# Fitting a nanobody to desulfoferrodoxin

The most distinctive residue of the site was a cysteine that directly followed another cysteine, just where a short strand gave way to a loop. It belonged to the target, desulfoferrodoxin from Syntrophotalea carbinolica, and the binder was a nanobody (VHH).

Target sequence: MAEKLEVYKCELCGNIVEVLHGGAGELVCCGKPMNLLNENTVDAAKEKHVPVIEKTNDGIIVKVGSVAHPMEEKHFIQWIELIANGKAYRQHLSPGDKPEACFPLITGPLKVREYCNLHGLWSSEG

Starting nanobody: EVQLLESGGGEVQPGGSLRLSCAASGFTISDYILSWYRQAPGKQREWVSTILPEGITYYAESVKGRFTISRDNAKNTLYLQMSSLRAEDTAVYYCAKYEGDGPIYVILSEEQIYWGQGTLVTVKP

Co-folded model of the target and the binder:
Amino acid sequence: MAEKLEVYKCELCGNIVEVLHGGAGELVCCGKPMNLLNENTVDAAKEKHVPVIEKTNDGIIVKVGSVAHPMEEKHFIQWIELIANGKAYRQHLSPGDKPEACFPLITGPLKVREYCNLHGLWSSEG
Amino acid sequence: EVQLLESGGGEVQPGGSLRLSCAASGFTISDYILSWYRQAPGKQREWVSTILPEGITYYAESVKGRFTISRDNAKNTLYLQMSSLRAEDTAVYYCAKYEGDGPIYVILSEEQIYWGQGTLVTVKP
Repeated sequence: MAEKLEVYKCELCGNIVEVLHGGAGELVCCGKPMNLLNENTVDAAKEKHVPVIEKTNDGIIVKVGSVAHPMEEKHFIQWIELIANGKAYRQHLSPGDKPEACFPLITGPLKVREYCNLHGLWSSEG
Repeated sequence: EVQLLESGGGEVQPGGSLRLSCAASGFTISDYILSWYRQAPGKQREWVSTILPEGITYYAESVKGRFTISRDNAKNTLYLQMSSLRAEDTAVYYCAKYEGDGPIYVILSEEQIYWGQGTLVTVKP
């Protein structure tokens, strides 16, 4: 069953979807069940993938990761997402951008996620 | 009424070839996503190949380079050309049609997927 905030990918065409509301049934794309992207499960460098949250007086900075991730045409962070206080913010990134994003100042618990086109979905909380 | 009828299964030696057919009625095959699945004894049904309405094809890694999905719109028939067959290809093969014509659907019950009766392929040891 799909649940809110789950990210699914079609391994055939590459479509990626994020669930806004969980319902019954199974998500299918291109005649094949979509693949649920589990956070922090791919065997890859954690220091380059686990997002780092920096809280400042003016806002939130999320960096991917404690060691900057490559931002190359075939290997880059496609987006960084911050979820807090019933809101979701998403910064889309392109090759050549810094692997980071700035978000408004938000109080309370934070969840951040990033998607690496080769190494999947990664997250941290703050 | 949507109907799918598979045929062309049989026994074959390792390295051999077979062509499976799926005769369709009740819909136009070029308008829908069509797939082949297979189920080996004691295993879950697994995806083999898909053809999209625009003609783009996809294959499971285990069959890529050996199997070819195609269709004949005039005969309203889907095909799976299998070559370089191996023992692990032994299975009942099914063609499948999904209810919708978009790339992404939600399947709530098996009645939203139309399956044929299946055709048995046995690759001898």

That cysteine was target Cys30; numbering ran sequentially along each chain, without an antibody scheme. All structures and effects on binding were computed predictions, presumably sensible guesses but never measured. Each variant carried replacements in the nanobody and was compared with the reference, the best design up to that point.

## 1. S35W, T50Y, P103I and I107N

These replacements spanned the binder's three binding loops: Ser35 in CDR1, Thr50 in CDR2, and Pro103 and Ile107 in CDR3. The starting design could not be placed reliably on the target, so their contacts were unknown. The variant scored below the reference. Its own placement was also uncertain, leaving no structural explanation.

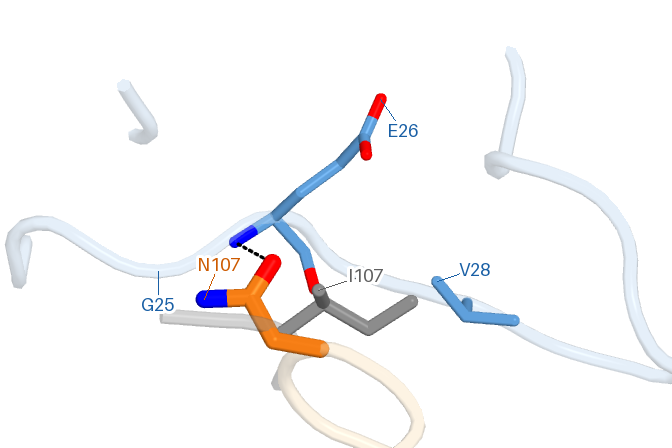
I107N near target Gly25, Glu26 and Val28, with the old side chain gray, the new one orange and the target's residues blue. These views use one predicted model apiece and draw its polar contacts as dashes; the text goes by what most predictions agree on, which may be fewer bonds.

## 2. I104F

In CDR3, Ile104, whose partners were unknown, became an aromatic phenylalanine. The result scored about level with the reference and was not kept. How it sat on the target remained unclear.

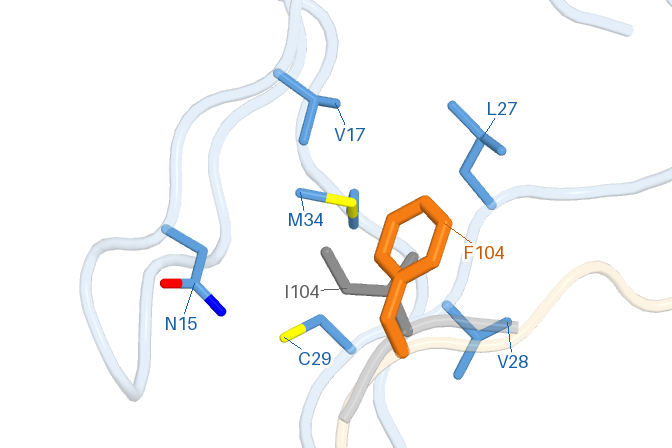
I104F among target Asn15, Val17, Leu27 and Met34.

## 3. I33L

Leucine replaced its isomer Ile33 in CDR1, which had no established contacts. This variant probably scored below the reference and was set aside. Without a dependable complex, the effect of moving the side chain's branch could not be traced.

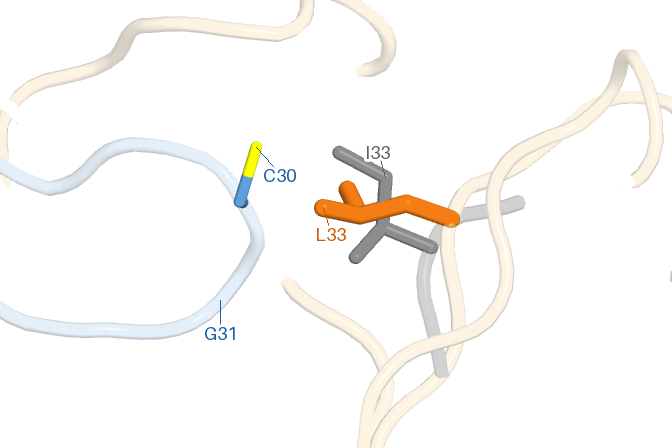
I33L beside target Cys30 and Gly31.

## 4. Y98W

Tyr98 of CDR3, likewise without known partners, became tryptophan. Scoring above the starting design, this variant became the reference. The binder now had a credible placement, with Trp98 lying against target Val28 and Gly31. The larger ring plausibly covered more of the valine and of the backbone that glycine leaves exposed.

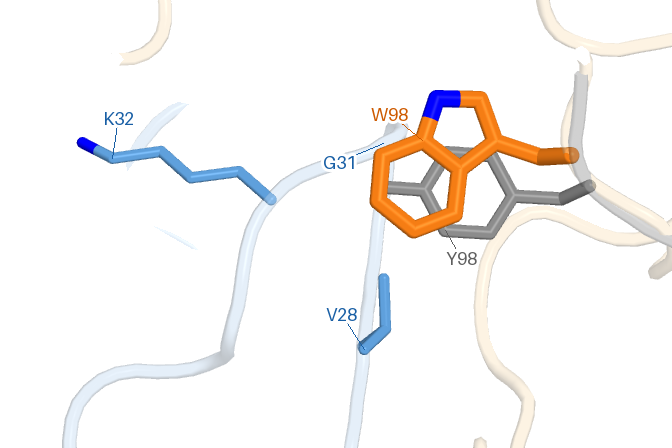
Y98W with target Val28, Gly31 and Lys32.

## 5. I33F, W98Q and Y105L

In the reference, Ile33 touched target Cys30, and Trp98 covered target Val28 and Gly31. Tyr105 of CDR3 leaned on the same valine, and their backbones shared a hydrogen bond. The variant scored far below the reference and could no longer be positioned with confidence. Removing aromatic cover from target Val28 was a likely cause, though crowding by Phe33 could have contributed.

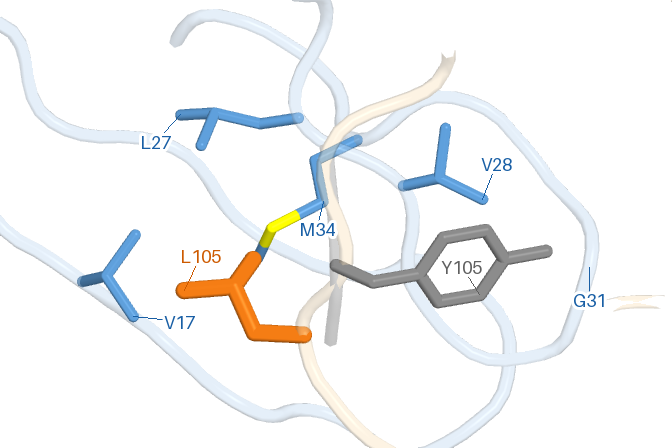
Y105L near target Leu27, Val28 and Gly31.

## 6. S35T

Ser35, which only grazed target Gly31, gained a methyl group by becoming threonine. This replacement scored above the reference and was carried forward. Thr35 rested more fully against the glycine, suggesting that the methyl filled a small gap.

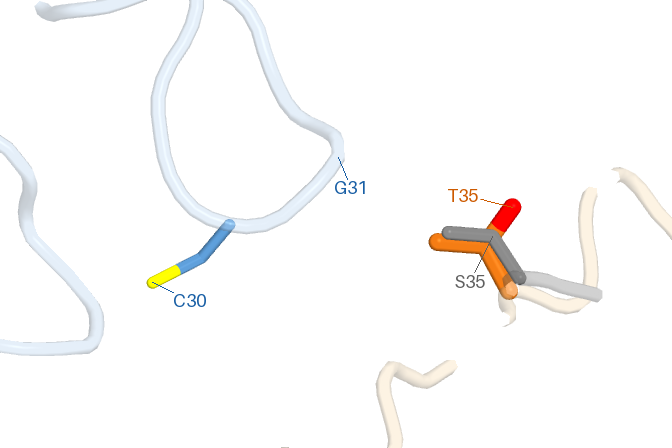
S35T next to target Cys30 and Gly31.

## 7. W98F

Phenylalanine took the place of Trp98, which lay over target Val28 and Gly31. The variant scored below the reference. Phe98 reached the same residues, presumably with less surface. Since tyrosine had also done less well here, ring size seemed to matter beyond aromatic character alone.

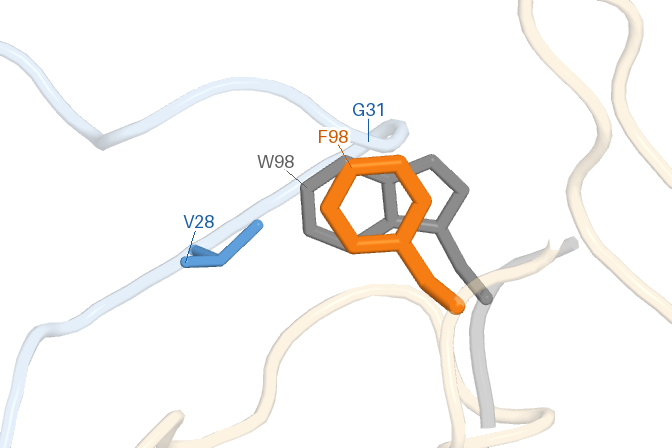
W98F against target Val28 and Gly31.

## 8. T35Y, T50L and Y58I

Thr35 had contacted target Gly31, while Thr50 touched target Cys30 and hydrogen-bonded to its backbone. Tyr58 of CDR2 had lain against target Leu12 and Cys13. Together, the replacements scored far below the reference, and no trustworthy complex emerged. Leucine could not supply threonine's side-chain hydrogen bond, and tyrosine may have been too large at position 35, but no single cause was isolated.

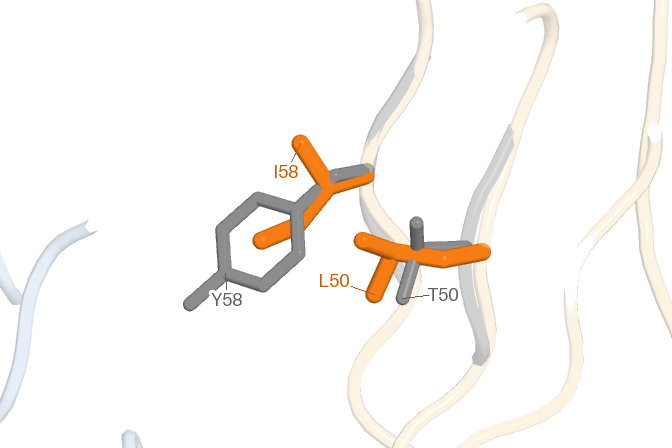
Y58I and T50L, with the old binder laid onto the new pose and no target residue near enough to draw.

## 9. I33M, Y58F, P103T and V106F

Ile33 had touched target Cys30, and Tyr58 target Leu12 and Cys13. In CDR3, Pro103 had shared a backbone hydrogen bond with target Cys30, and Val106 had met target Gly25. The combination scored far below the reference. Its placement became uncertain, so contacts offered no explanation, although losing proline's rigidity might have loosened CDR3.

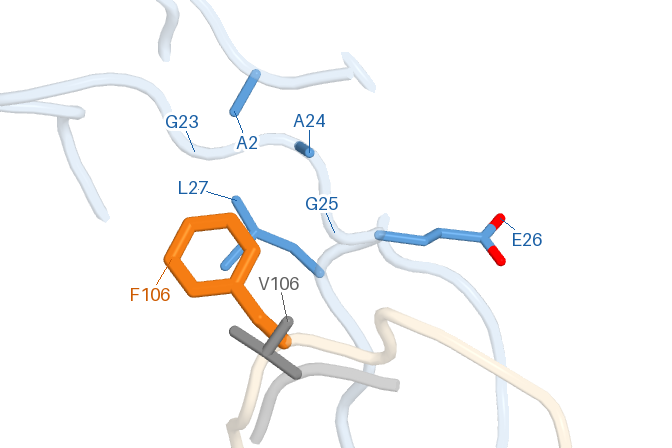
V106F near target Ala24, Gly25, Glu26 and Leu27.

## 10. Y105F

This replacement removed the hydroxyl from Tyr105, which engaged target Val28 through both packing and a backbone hydrogen bond. It scored slightly above the reference and was kept. Phe105 preserved both interactions, so the contacts did not explain the small gain. The hydroxyl was apparently dispensable beside a nonpolar valine.

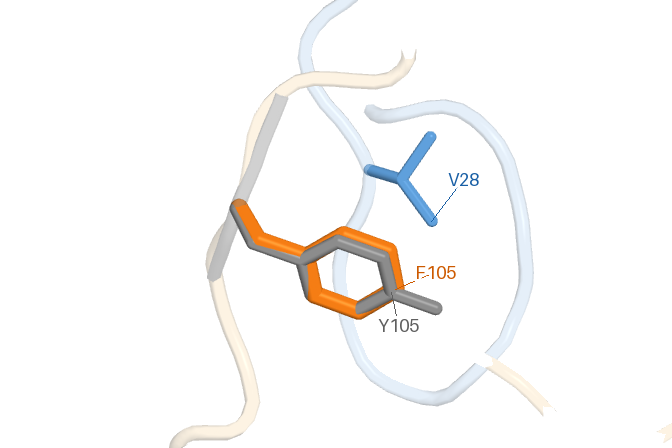
Y105F alongside target Val28.

## 11. I56T, I104F, L108T and I113V

Ile104 had nestled against target Asn15, Cys29 and Met34, and Leu108 of CDR3 against target Ala24. Neither Ile56 in CDR2 nor Ile113 in CDR3 had a lasting contact with the target. The variant scored above the reference, and all four replacements were retained.

Phe104 now reached target Val17, Leu27 and Met34, a more hydrophobic set of partners, and binder Pro103 settled against target Cys29. Thr108 just brushed target Gly25, while Thr56 and Val113 stayed clear of the interface. The ring's fit may have helped, but I104F alone had made little difference in the starting design, so the credit belonged to the group.

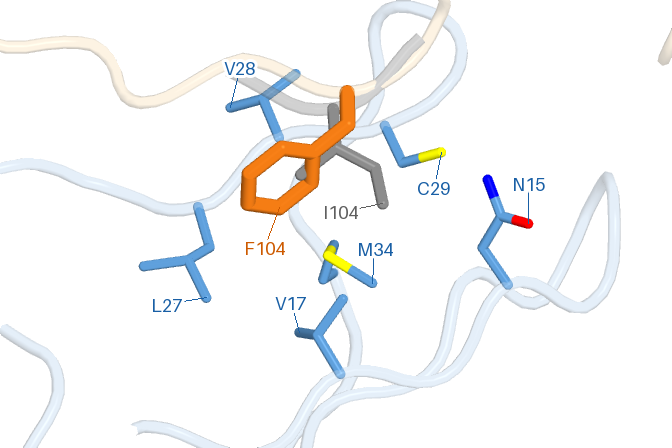
I104F with target Asn15, Val17, Leu27, Cys29 and Met34.

## 12. Y58I, P103I, I107K and T108R

Tyr58 had touched target Leu12, and Thr108 had skimmed target Gly25. Pro103 and Ile107 had formed backbone hydrogen bonds with target Cys30 and Glu26 while resting on target Cys29 and Val28, respectively. This set scored far below the reference and left the binder without a convincing position. Long, charged side chains and the loss of proline may have disturbed the pairing of CDR3 with the target strand; losing the Tyr58 ring was another candidate.

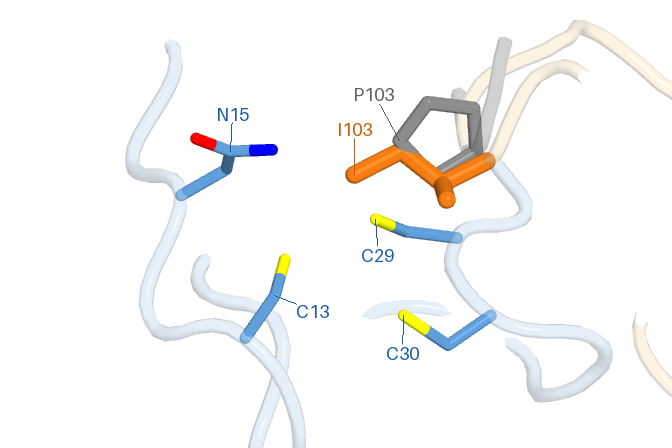
P103I near target Cys13, Asn15, Cys29 and Cys30.

## 13. I33L, F104I and F105Q

Before replacement, Ile33 contacted target Cys30, Phe104 target Val17, Leu27 and Met34, and Phe105 target Val28. The variant scored below the reference. Leu33 still touched target Cys30, but binder Leu52 no longer did, and Ile104 met target Asn15 and Cys29 instead. Gln105 kept the backbone hydrogen bond to target Val28 but lost the packing. Reduced nonpolar contact was a likely, if shared, cause.

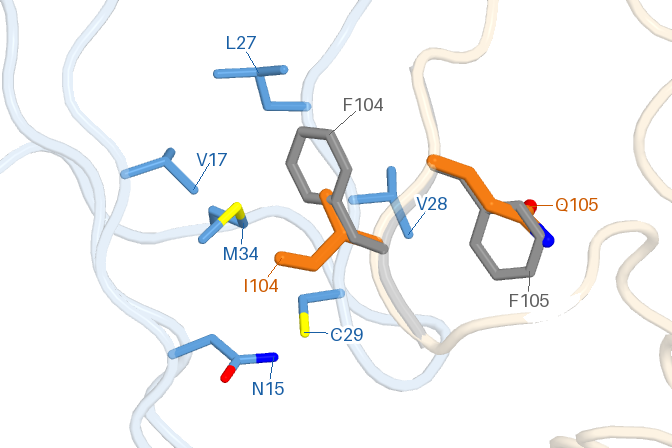
F104I and F105Q among target Asn15, Val17, Leu27, Val28, Cys29 and Met34.

## 14. D101S

Asp101 of CDR3, which had no persistent partner on the target, became serine. The replacement scored below the reference. Ser101 had no such partner either, yet target Cys29 now touched binder Phe104 in place of Pro103. This suggested that aspartate had helped indirectly, perhaps by shaping the loop.

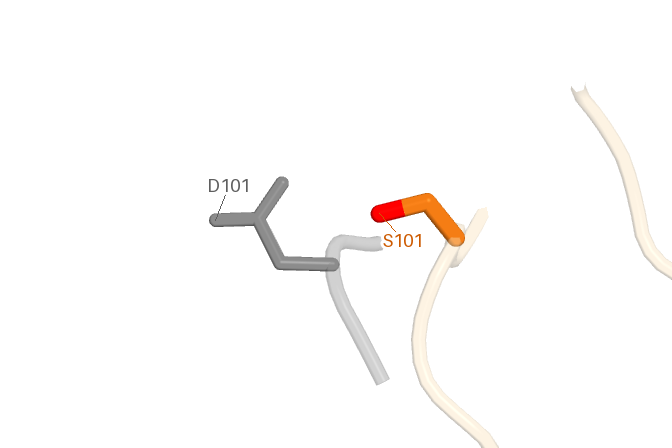
D101S, with no target residue close enough to be shown.

## 15. I33L, L52H and E99P

Ile33 and the CDR2 residue Leu52 both bordered target Cys30, whereas Glu99 of CDR3 made no consistent contact. The variant scored above the reference and succeeded it. Leu33 and His52 both stayed against the cysteine, and Pro99 remained off the interface. Thr108 closed in on target Gly25, while Phe104 lost target Val17. Proline may have stiffened CDR3 usefully, but the effects were not separated, and I33L alone had probably been unfavorable earlier.

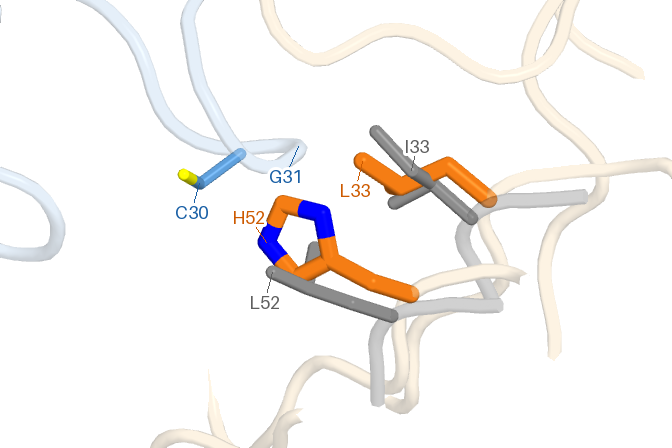
I33L and L52H around target Cys30 and Gly31.

## 16. H52V, Y58I and F105M

Three rings were replaced: His52 at target Cys30, Tyr58 at target Leu12 and Cys13, and Phe105 at target Val28. The result scored far below the reference. Val52 fell out of contact and Ile58 shifted to target Cys30, although Met105 preserved its predecessor's interactions. Elsewhere, Thr35 lost target Gly31, Phe104 lost target Leu27, and the packing of Pro103 moved from target Cys29 to Cys30. Smaller CDR2 side chains may have let the whole interface slip.

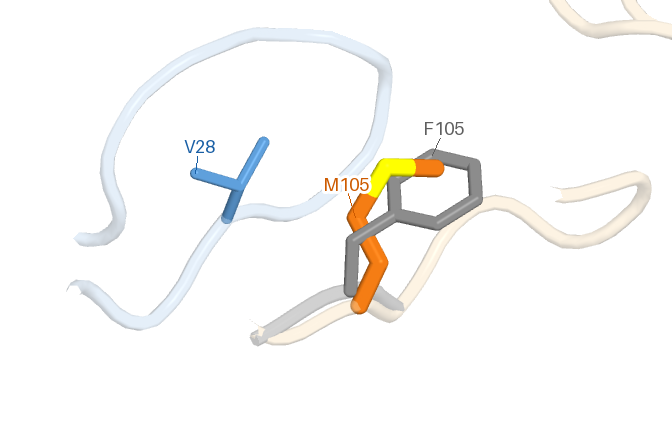
F105M beside target Val28.

## What the predictions favored

Variant 15 was the best design overall and scored far above the start, with a moderately confident predicted interface. It carried I33L, S35T, L52H, I56T, Y98W, E99P, I104F, Y105F, L108T and I113V.

Final nanobody: EVQLLESGGGEVQPGGSLRLSCAASGFTISDYLLTWYRQAPGKQREWVSTIHPEGTTYYAESVKGRFTISRDNAKNTLYLQMSSLRAEDTAVYYCAKWPGDGPFFVITSEEQVYWGQGTLVTVKP

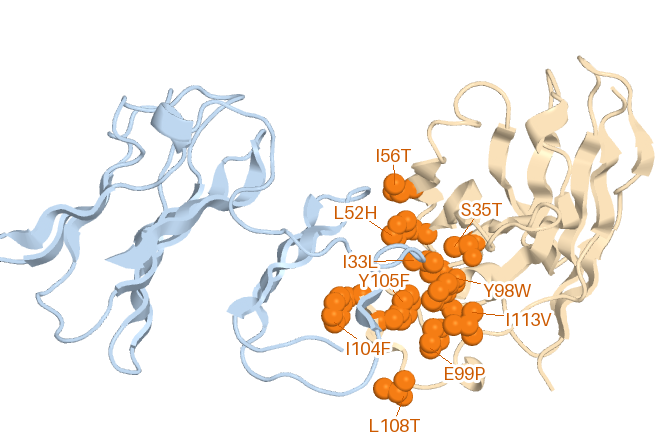
The whole final complex, with the target pale blue, the binder pale orange and side chains that differ from the start as orange spheres.

The predictions favored a CDR3 running along the target strand, with backbone hydrogen bonds from binder Pro103, Phe105 and Ile107 to target Cys30, Val28 and Glu26, respectively. Nonpolar side chains surrounded this pairing: Trp98, Phe105 and Ile107 covered target Val28, Phe104 met target Leu27 and Met34, and Val106 also reached that leucine. Single replacements gave the clearest support for a large aromatic at binder position 98, threonine over serine at 35, aspartate over serine at 101 and, slightly, phenylalanine over tyrosine at 105.

Around target Cys30, the favored arrangement used medium-sized binder residues: Leu33, His52 and a hydrogen-bonding Thr50. Binder Tyr58 covered target Leu12 and Cys13. In the framework, which was never varied, Tyr37 hydrogen-bonded to the backbone of target Gly31, and Trp47 lay against target Leu12 and Lys32.

The predictions argued against shrinking binder Trp98. Less certainly, because these changes came only in groups, they also disfavored replacing Pro103 or Tyr58, adding bulk at positions 35 and 50, and putting polar or charged side chains at 105 or 107.